# Mutating a minibinder against a type II PCP domain protein

The target is a type II PCP domain protein from Actinomycetes.

Target sequence: MPERDSHDSSTALIEKRVAEIWQDVLGMPDGTCDGTFFQLRGQSISAVRITGRIEDDLGIVVDVGVLFEDPDLAAFTREVLAARGAEGVAAGAGD

Starting binder sequence: GLPIPTPLLKEMNRRFEAIGDEVAARTGGDREKIARYWDAADEILFQVIMTLRFNAMTPAEQQRLMERKLDELRRRAREIIN

All structures and mutational effects described here come from computation, not from experiment.

## Variant 1: D42N

The starting binder is the first template, the design against which a variant is judged. Its Asp42, in helix 2, lies against target Gln43, Ser44 and Ile45 and hydrogen-bonds to the backbone of Ser44 and Ile45. In this model, D42N appears to leave the binder better at binding the target, and the variant becomes the template.

Asn42 keeps those hydrogen bonds, and its own backbone now bonds to target Ser44. A neutral amide may suit this site because it is similar in shape to a carboxylate but costs less to withdraw from water.

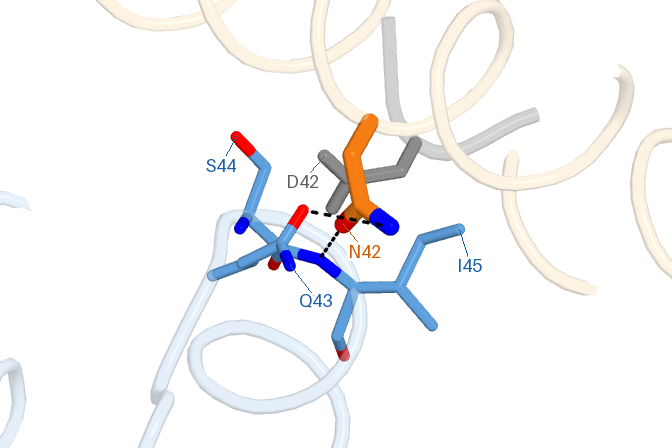
D42N is shown with the old side chain in gray, the new one in orange, and target Gln43, Ser44 and Ile45 in blue. These views use one predicted model apiece and draw its polar contacts as dashes; the text follows the consensus of the predictions, so the two can differ.

## Variant 2: E17L

Binder Glu17, in helix 1, forms a salt bridge with target Arg49. Predicted affinity after E17L stands far below that of the template, so Glu17 stays. The variant cannot be placed reliably on the target. Leucine offers the arginine no opposite charge, which suggests that the ion pair helps to anchor helix 1.

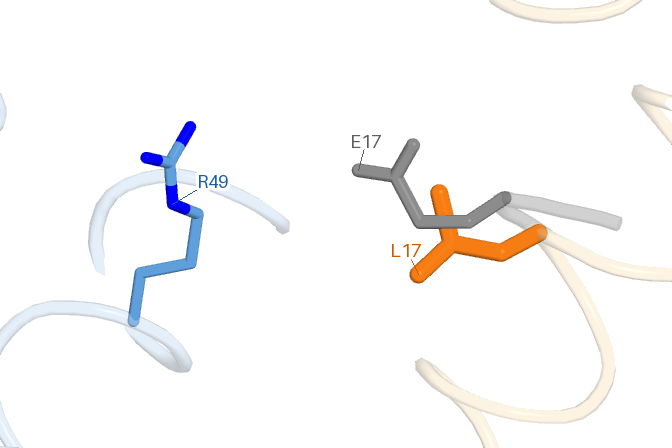
E17L is shown beside target Arg49.

## Variant 3: L45V+M50F+R53G

In binder helix 2, Leu45 rests on target Ser44 and Ile45, Met50 has no consistent partner, and Arg53 pairs with target Asp63 while touching Gly65. Taken together, L45V+M50F+R53G is predicted to hurt binding severely and is set aside.

No dependable bound structure emerges. Valine and glycine both favor helices less than the residues they replace, and glycine also removes a charge, but the loss cannot be assigned to any one mutation.

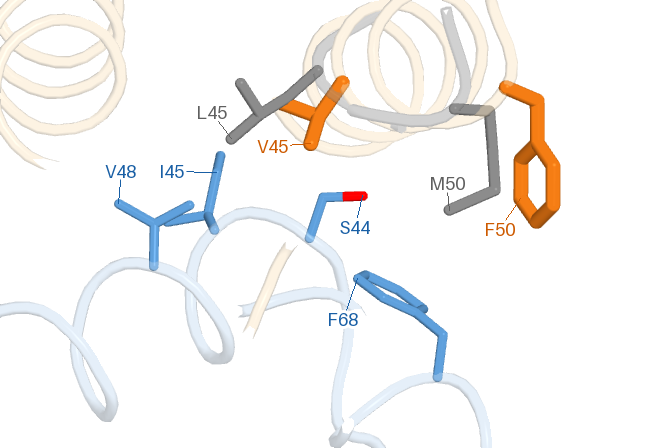
L45V and M50F are overlaid on the template's pose, with target Ser44, Ile45, Val48 and Phe68.

## Variant 4: T6Y+A41W+N42L

Binder Thr6, in helix 1, grazes target Glu55, and binder Ala41, in helix 2, grazes target Ile45. Binder Asn42 supplies hydrogen bonds to target Ser44 and Ile45. In silico, T6Y+A41W+N42L should lower affinity greatly, and the template is unchanged.

The modelled complex is too uncertain to show contacts. Leucine's side chain cannot reproduce the amide's hydrogen bonds, and the new aromatic rings may crowd the interface; either effect could contribute.

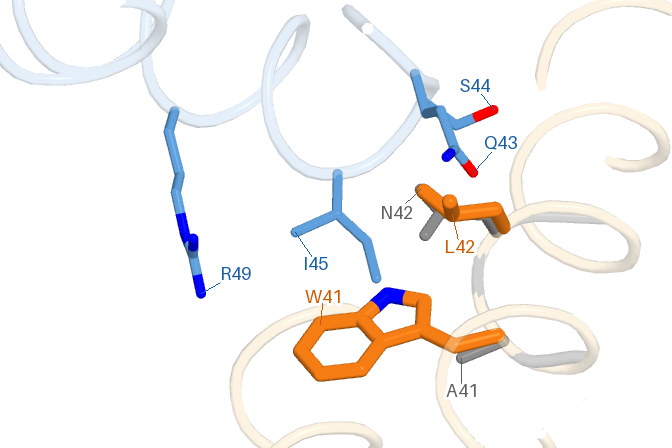
N42L and A41W are overlaid on the template's pose, with target Gln43, Ser44, Ile45 and Arg49.

## Variant 5: I4T+L45P+I49M

Ile4, in the binder's N-terminal loop, touches target Val64. Binder Leu45 meets target Ser44 and Ile45, and binder Ile49, a turn further along helix 2, meets target Val64 and Phe68. I4T+L45P+I49M is expected to make a much looser binder than the template and is dropped.

No bound arrangement is well supported. Proline lacks the backbone NH that a helix needs and plausibly distorts helix 2, although altered packing at binder positions 4 and 49 may also matter.

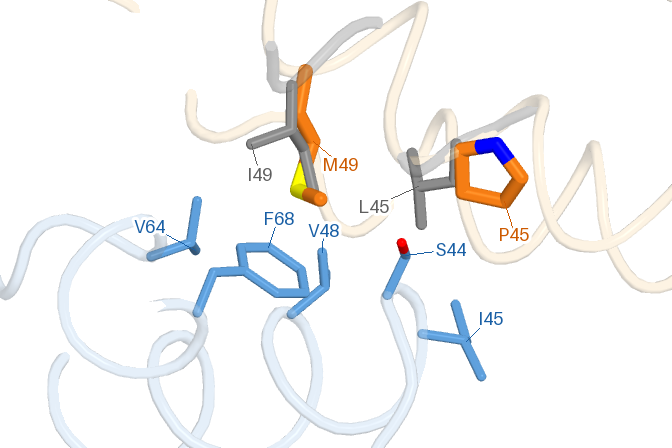
I49M and L45P are shown with target Ser44, Ile45, Val48, Val64 and Phe68.

## Variant 6: N42V+F46M+I49V

Along binder helix 2, Asn42 hydrogen-bonds to target Ser44 and Ile45, Phe46 leans on target Phe68 and bonds through its backbone to Ser44, and Ile49 covers target Val64 and Phe68. As a result of N42V+F46M+I49V, much of the predicted affinity is lost, and the template stands.

The variant has no trustworthy placement. Loss of the amide and the addition of helix-disfavoring valine at position 42 are possible causes, but they cannot be separated from the other changes.

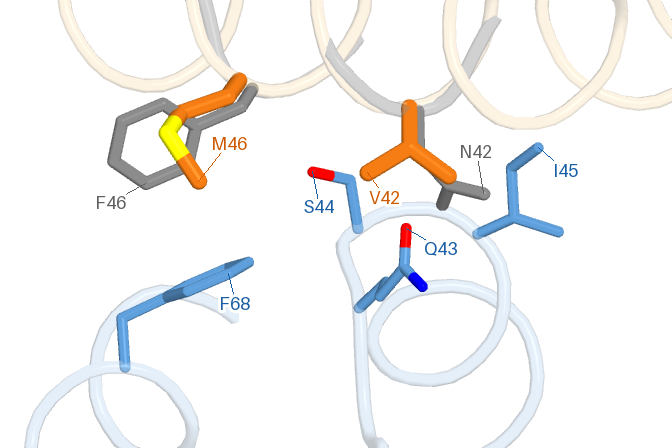
N42V and F46M are overlaid on the template's pose, with target Gln43, Ser44, Ile45 and Phe68.

## Variant 7: F46L

This mutation removes the ring of binder Phe46, which lies against target Phe68. In this model, F46L appears to leave the binder no better or worse at binding, and the template keeps Phe46.

Leu46 preserves both the Phe68 contact and the backbone hydrogen bond to target Ser44, while binder Asn42 gains a bond to Ser44. A nonpolar side chain apparently need not be aromatic to serve here.

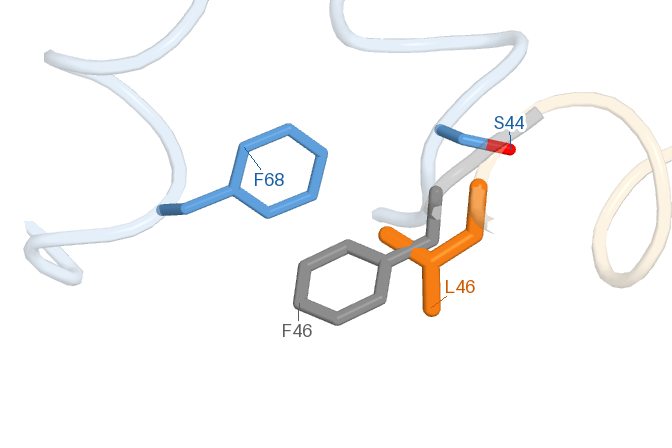
F46L is shown with target Ser44 and Phe68.

## Variant 8: T6K+L45K+F46Y

Binder Thr6 lightly touches target Glu55, binder Leu45 sits on target Ser44 and Ile45, and binder Phe46 contacts target Ser44 and Phe68. Computed affinity after T6K+L45K+F46Y falls far below that of the template, and none of the mutations is kept.

The binding geometry is unresolved. Lysine at binder position 45 would bring a charge close to nonpolar target surface, a plausible penalty, though the other mutations may share responsibility.

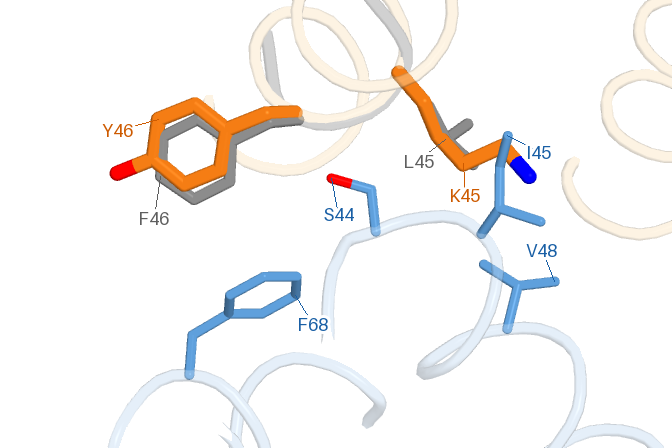
F46Y and L45K are overlaid on the template's pose, with target Ser44, Ile45, Val48 and Phe68.

## Variant 9: N42H

Binder Asn42 fits against target Gln43 and Ile45 while bonding to the backbone of Ser44 and Ile45. Consider N42H, which exchanges its amide for an imidazole ring. It is predicted to hurt binding badly, so Asn42 remains.

The model yields no credible complex. Histidine can also form hydrogen bonds, so the result suggests that this site requires a particular size and geometry as well as polarity.

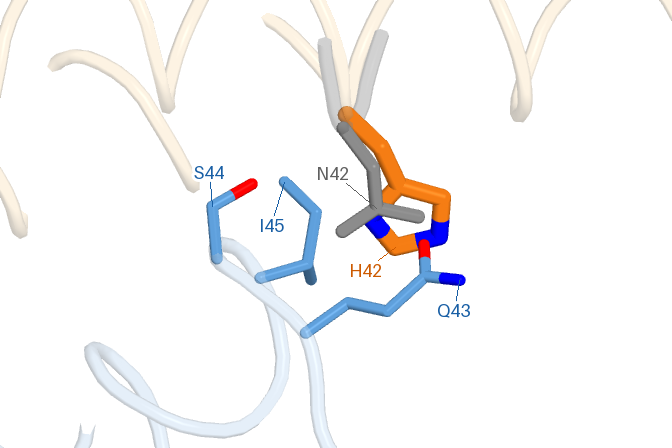
N42H is shown with target Gln43, Ser44 and Ile45.

## Variant 10: N13L

Binder Asn13, in helix 1, touches target Ile45 and Val48 and hydrogen-bonds to the Ile45 backbone. In silico, N13L should raise affinity for the target, and it joins D42N in the template.

Leu13 gives up the hydrogen bond but still packs against both residues, and binder Asn42 gains a bond to target Ser44. Matching a nonpolar patch with a nonpolar side chain is probably worth more here than the polar contact it replaces.

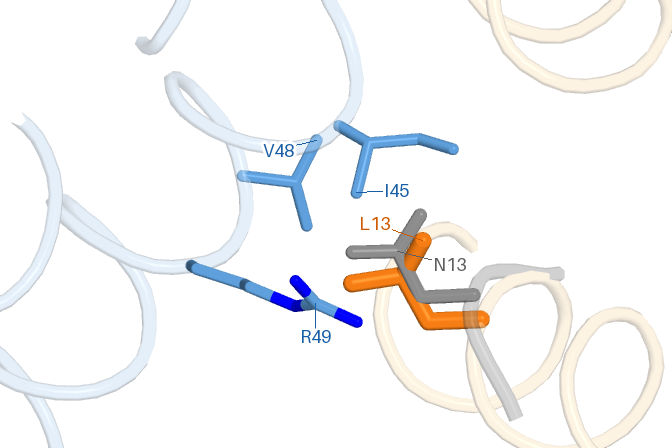
N13L is shown with target Ile45, Val48 and Arg49.

## Variant 11: T6L

In the new template, binder Thr6 both touches and hydrogen-bonds to target Glu55. T6L is predicted to make the binder neither tighter nor looser, and the template does not change.

Leu6 lies against target Thr51 and Glu55, and binder Lys10 gains a salt bridge to Glu55. These additions may roughly repay the lost hydrogen bond.

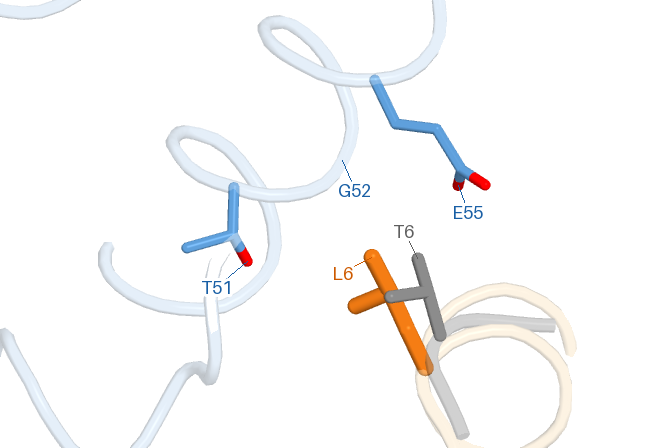
T6L is shown with target Thr51, Gly52 and Glu55.

## Variant 12: A41M

Binder Ala41 only just reaches target Ile45. As a result of A41M, modelled affinity is lost, and alanine is retained.

Met41 packs more fully against target Ile45, but neighboring binder Asn42 loses a hydrogen bond to target Ser44. The longer side chain may gain its contact at the expense of a more valuable polar arrangement.

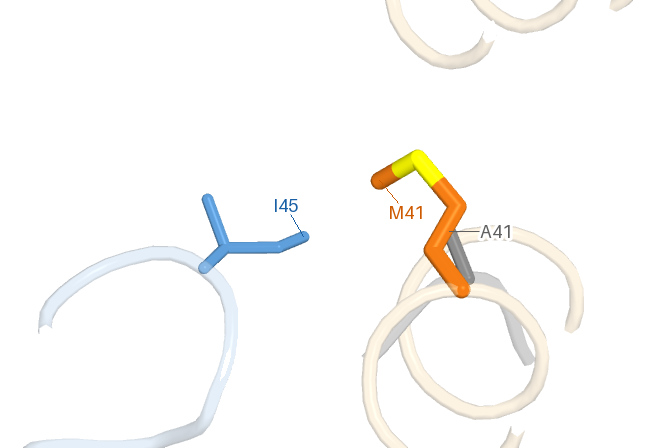
A41M is shown beside target Ile45.

## Variant 13: L45I

Binder Leu45 now spans target Ser44, Ile45 and Val48. In this model, L45I appears to leave the binder far worse at binding, so leucine stays.

The new isoleucine touches only target Ser44. Binder Asn42 loses hydrogen bonds to Ser44, including the one from its own backbone, and binder Thr6 loses its bond to target Glu55. Isoleucine branches closer to the backbone than leucine does, and that shape may shift how the whole binder sits.

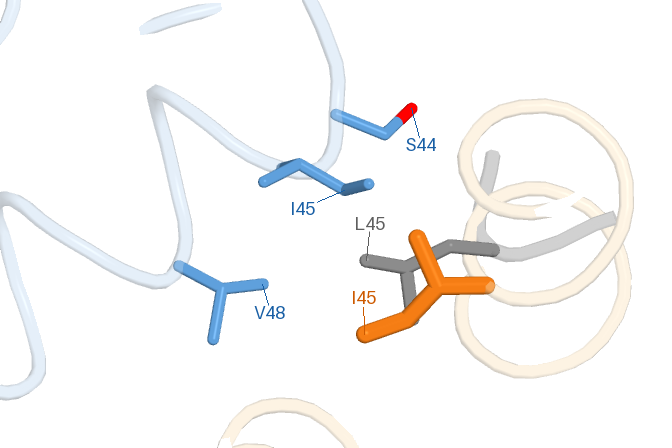
Binder mutation L45I is shown with target Ser44, Ile45 and Val48.

## Variant 14: L45G

L45G removes the binder side chain that covers target Ser44, Ile45 and Val48. Predicted affinity afterward stands about level with that of the template, which keeps Leu45.

Gly45 scarcely reaches target Ser44, while binder Leu13 gains contact with target Arg49. The binder also loses Ile4 packing against target Val64, an Asn42 hydrogen bond to target Ser44, and an Arg53 salt bridge to target Glu69. These contacts do not explain the even result; perhaps empty space here is easier to accommodate than an ill-fitting side chain.

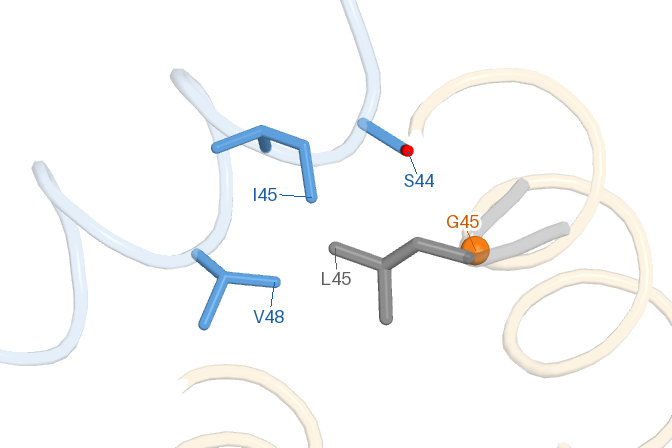
L45G is shown with target Ser44, Ile45 and Val48.

## Variant 15: L13F

Binder Leu13 occupies the patch formed by target Ile45 and Val48. Now take L13F. It is computed to hurt binding greatly and is not adopted.

Phe13 contacts target Ile45 and Arg49 but no longer Val48, and the salt bridge from binder Glu17 to Arg49 disappears. The ring may displace the arginine from its partner, an interpretation consistent with E17L.

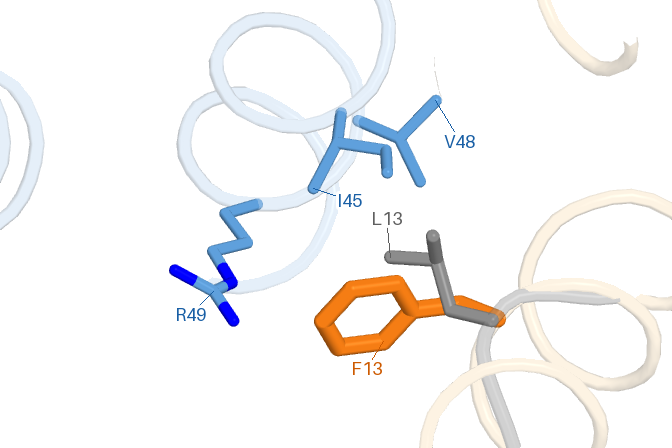
L13F is shown with target Ile45, Val48 and Arg49.

## Variant 16: G1S+I4V+T6L

Near the binder's N terminus, Gly1 makes no lasting contact, Ile4 rests on target Val64, and Thr6 hydrogen-bonds to target Glu55. In silico, G1S+I4V+T6L should raise affinity, and all three mutations enter the template.

Ser1 still has no regular partner. Val4 keeps the Val64 contact and adds a backbone hydrogen bond to target Asp63. Leu6 spreads over target Thr51, Gly52 and Glu55, and binder Lys10 gains a salt bridge to Glu55. Since T6L alone is about neutral, the gain seems to need at least one of its companions. A smaller residue at position 4 may let the loop and helix settle together, but no variant tests I4V alone.

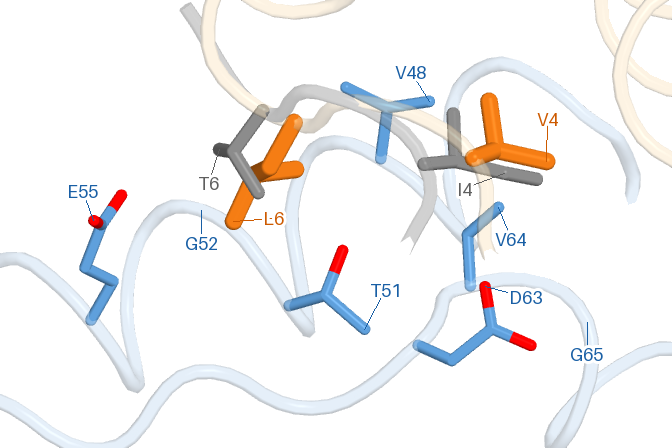
T6L and I4V are shown with target Val48, Thr51, Gly52, Glu55, Asp63, Val64 and Gly65.

## Variant 17: L45W

Binder Leu45 still lies across target Ser44, Ile45 and Val48. L45W is expected to make a far looser binder than the template and is discarded.

No convincing bound structure results. The indole ring is probably too large for the space, in keeping with a position that tolerates losing its side chain better than gaining an awkward one.

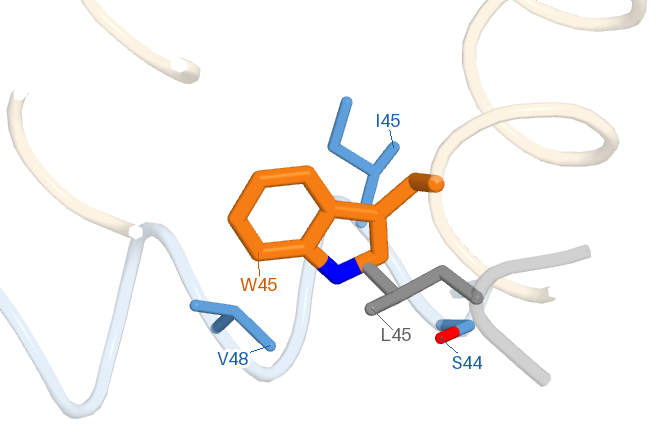
L45W is shown with target Ser44, Ile45 and Val48.

## Variant 18: L2R+V4Y+R53N

In the binder's loop, Leu2 has no stable target contact and Val4 engages target Asp63 and Val64. Binder Arg53 now only brushes target Gly65 and Phe68. As a result of L2R+V4Y+R53N, predicted affinity drops sharply, and the template is retained.

Arg2 grazes target Asp63, Tyr4 touches Val64 without the backbone bond to Asp63, and Asn53 finds no consistent partner. Binder Leu9 also loses contact with target Val64. The bulky tyrosine may unseat the loop, although its effect is not isolated.

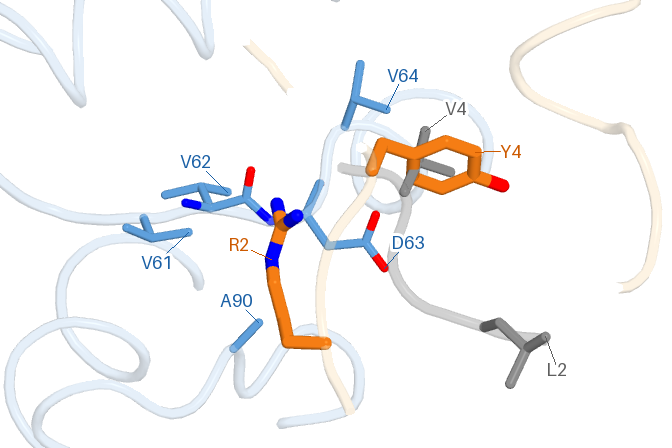
V4Y and L2R are shown with target Val61, Val62, Asp63, Val64 and Ala90.

## Variant 19: V4N

Binder Val4 packs against target Val64 and bonds through its backbone to target Asp63. In this model, V4N appears to leave binding essentially unchanged, and the template keeps valine.

Asn4 instead hydrogen-bonds to target Glu55 and touches Val61. Binder Arg53 regains a salt bridge to target Asp63, while binder Leu6 and Leu9 lose contact with target Gly52 and Val64, respectively. Polar gains seem to offset packing losses.

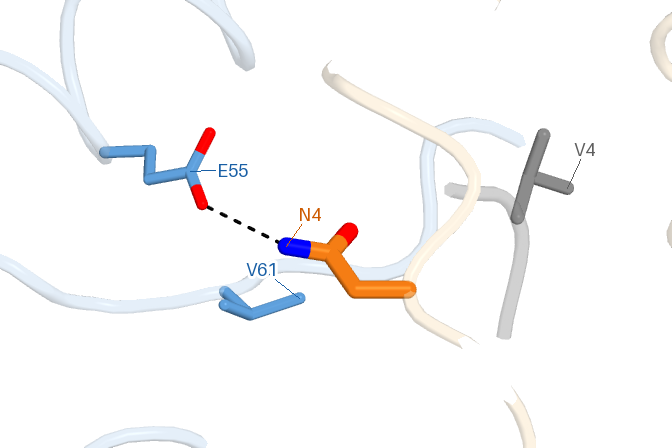
V4N is shown with target Glu55 and Val61, with the template overlaid on the variant's pose.

## The design carrying G1S+I4V+T6L+N13L+D42N

Variant 16 is the best design overall. It ranks far above the starting binder in predicted binding, and its interface is modelled with confidence.

Final binder sequence: SLPVPLPLLKEMLRRFEAIGDEVAARTGGDREKIARYWDAANEILFQVIMTLRFNAMTPAEQQRLMERKLDELRRRAREIIN

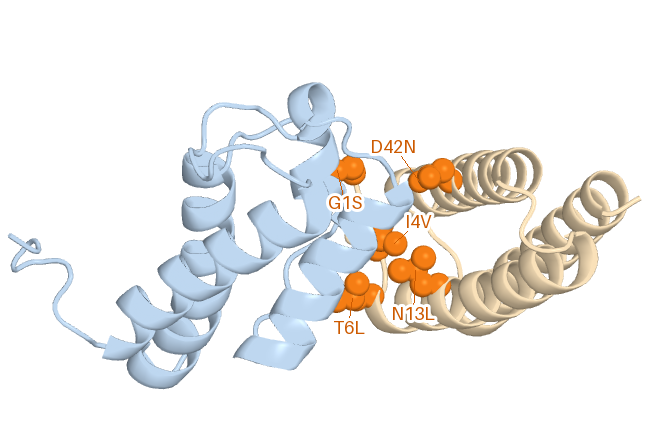
The final complex is shown with the target in pale blue, the binder in pale orange, and side chains that differ from the start as orange spheres.

## What this target wants from a binder

The predictions favor precise polar anchors beside moderately sized nonpolar side chains. Binder position 42 does best with asparagine, a compact neutral partner for the backbone of target Ser44 and Ile45. Position 17 favors glutamate opposite target Arg49, and position 13 favors leucine over asparagine or phenylalanine against target Ile45 and Val48.

Binder Leu9, Trp38, Leu45, Phe46 and Ile49 cover the nonpolar surface of target Ile45, Val48, Val64 and Phe68, although Leu9 and Trp38 are never varied and Ile49 changes only in combinations. Leucine serves about as well as phenylalanine at binder position 46. Near the N terminus, Val4 and Leu6 are favored as a set with Ser1, and binder Lys10 pairs with target Glu55 and Asp56. Position 4 also accepts asparagine.

The predictions disfavor histidine at binder position 42, methionine at 41, and changes that break the Glu17 salt bridge. At binder position 45 they tolerate leucine or glycine but penalize isoleucine and tryptophan, which suggests that avoiding misplaced bulk matters more there than filling the space.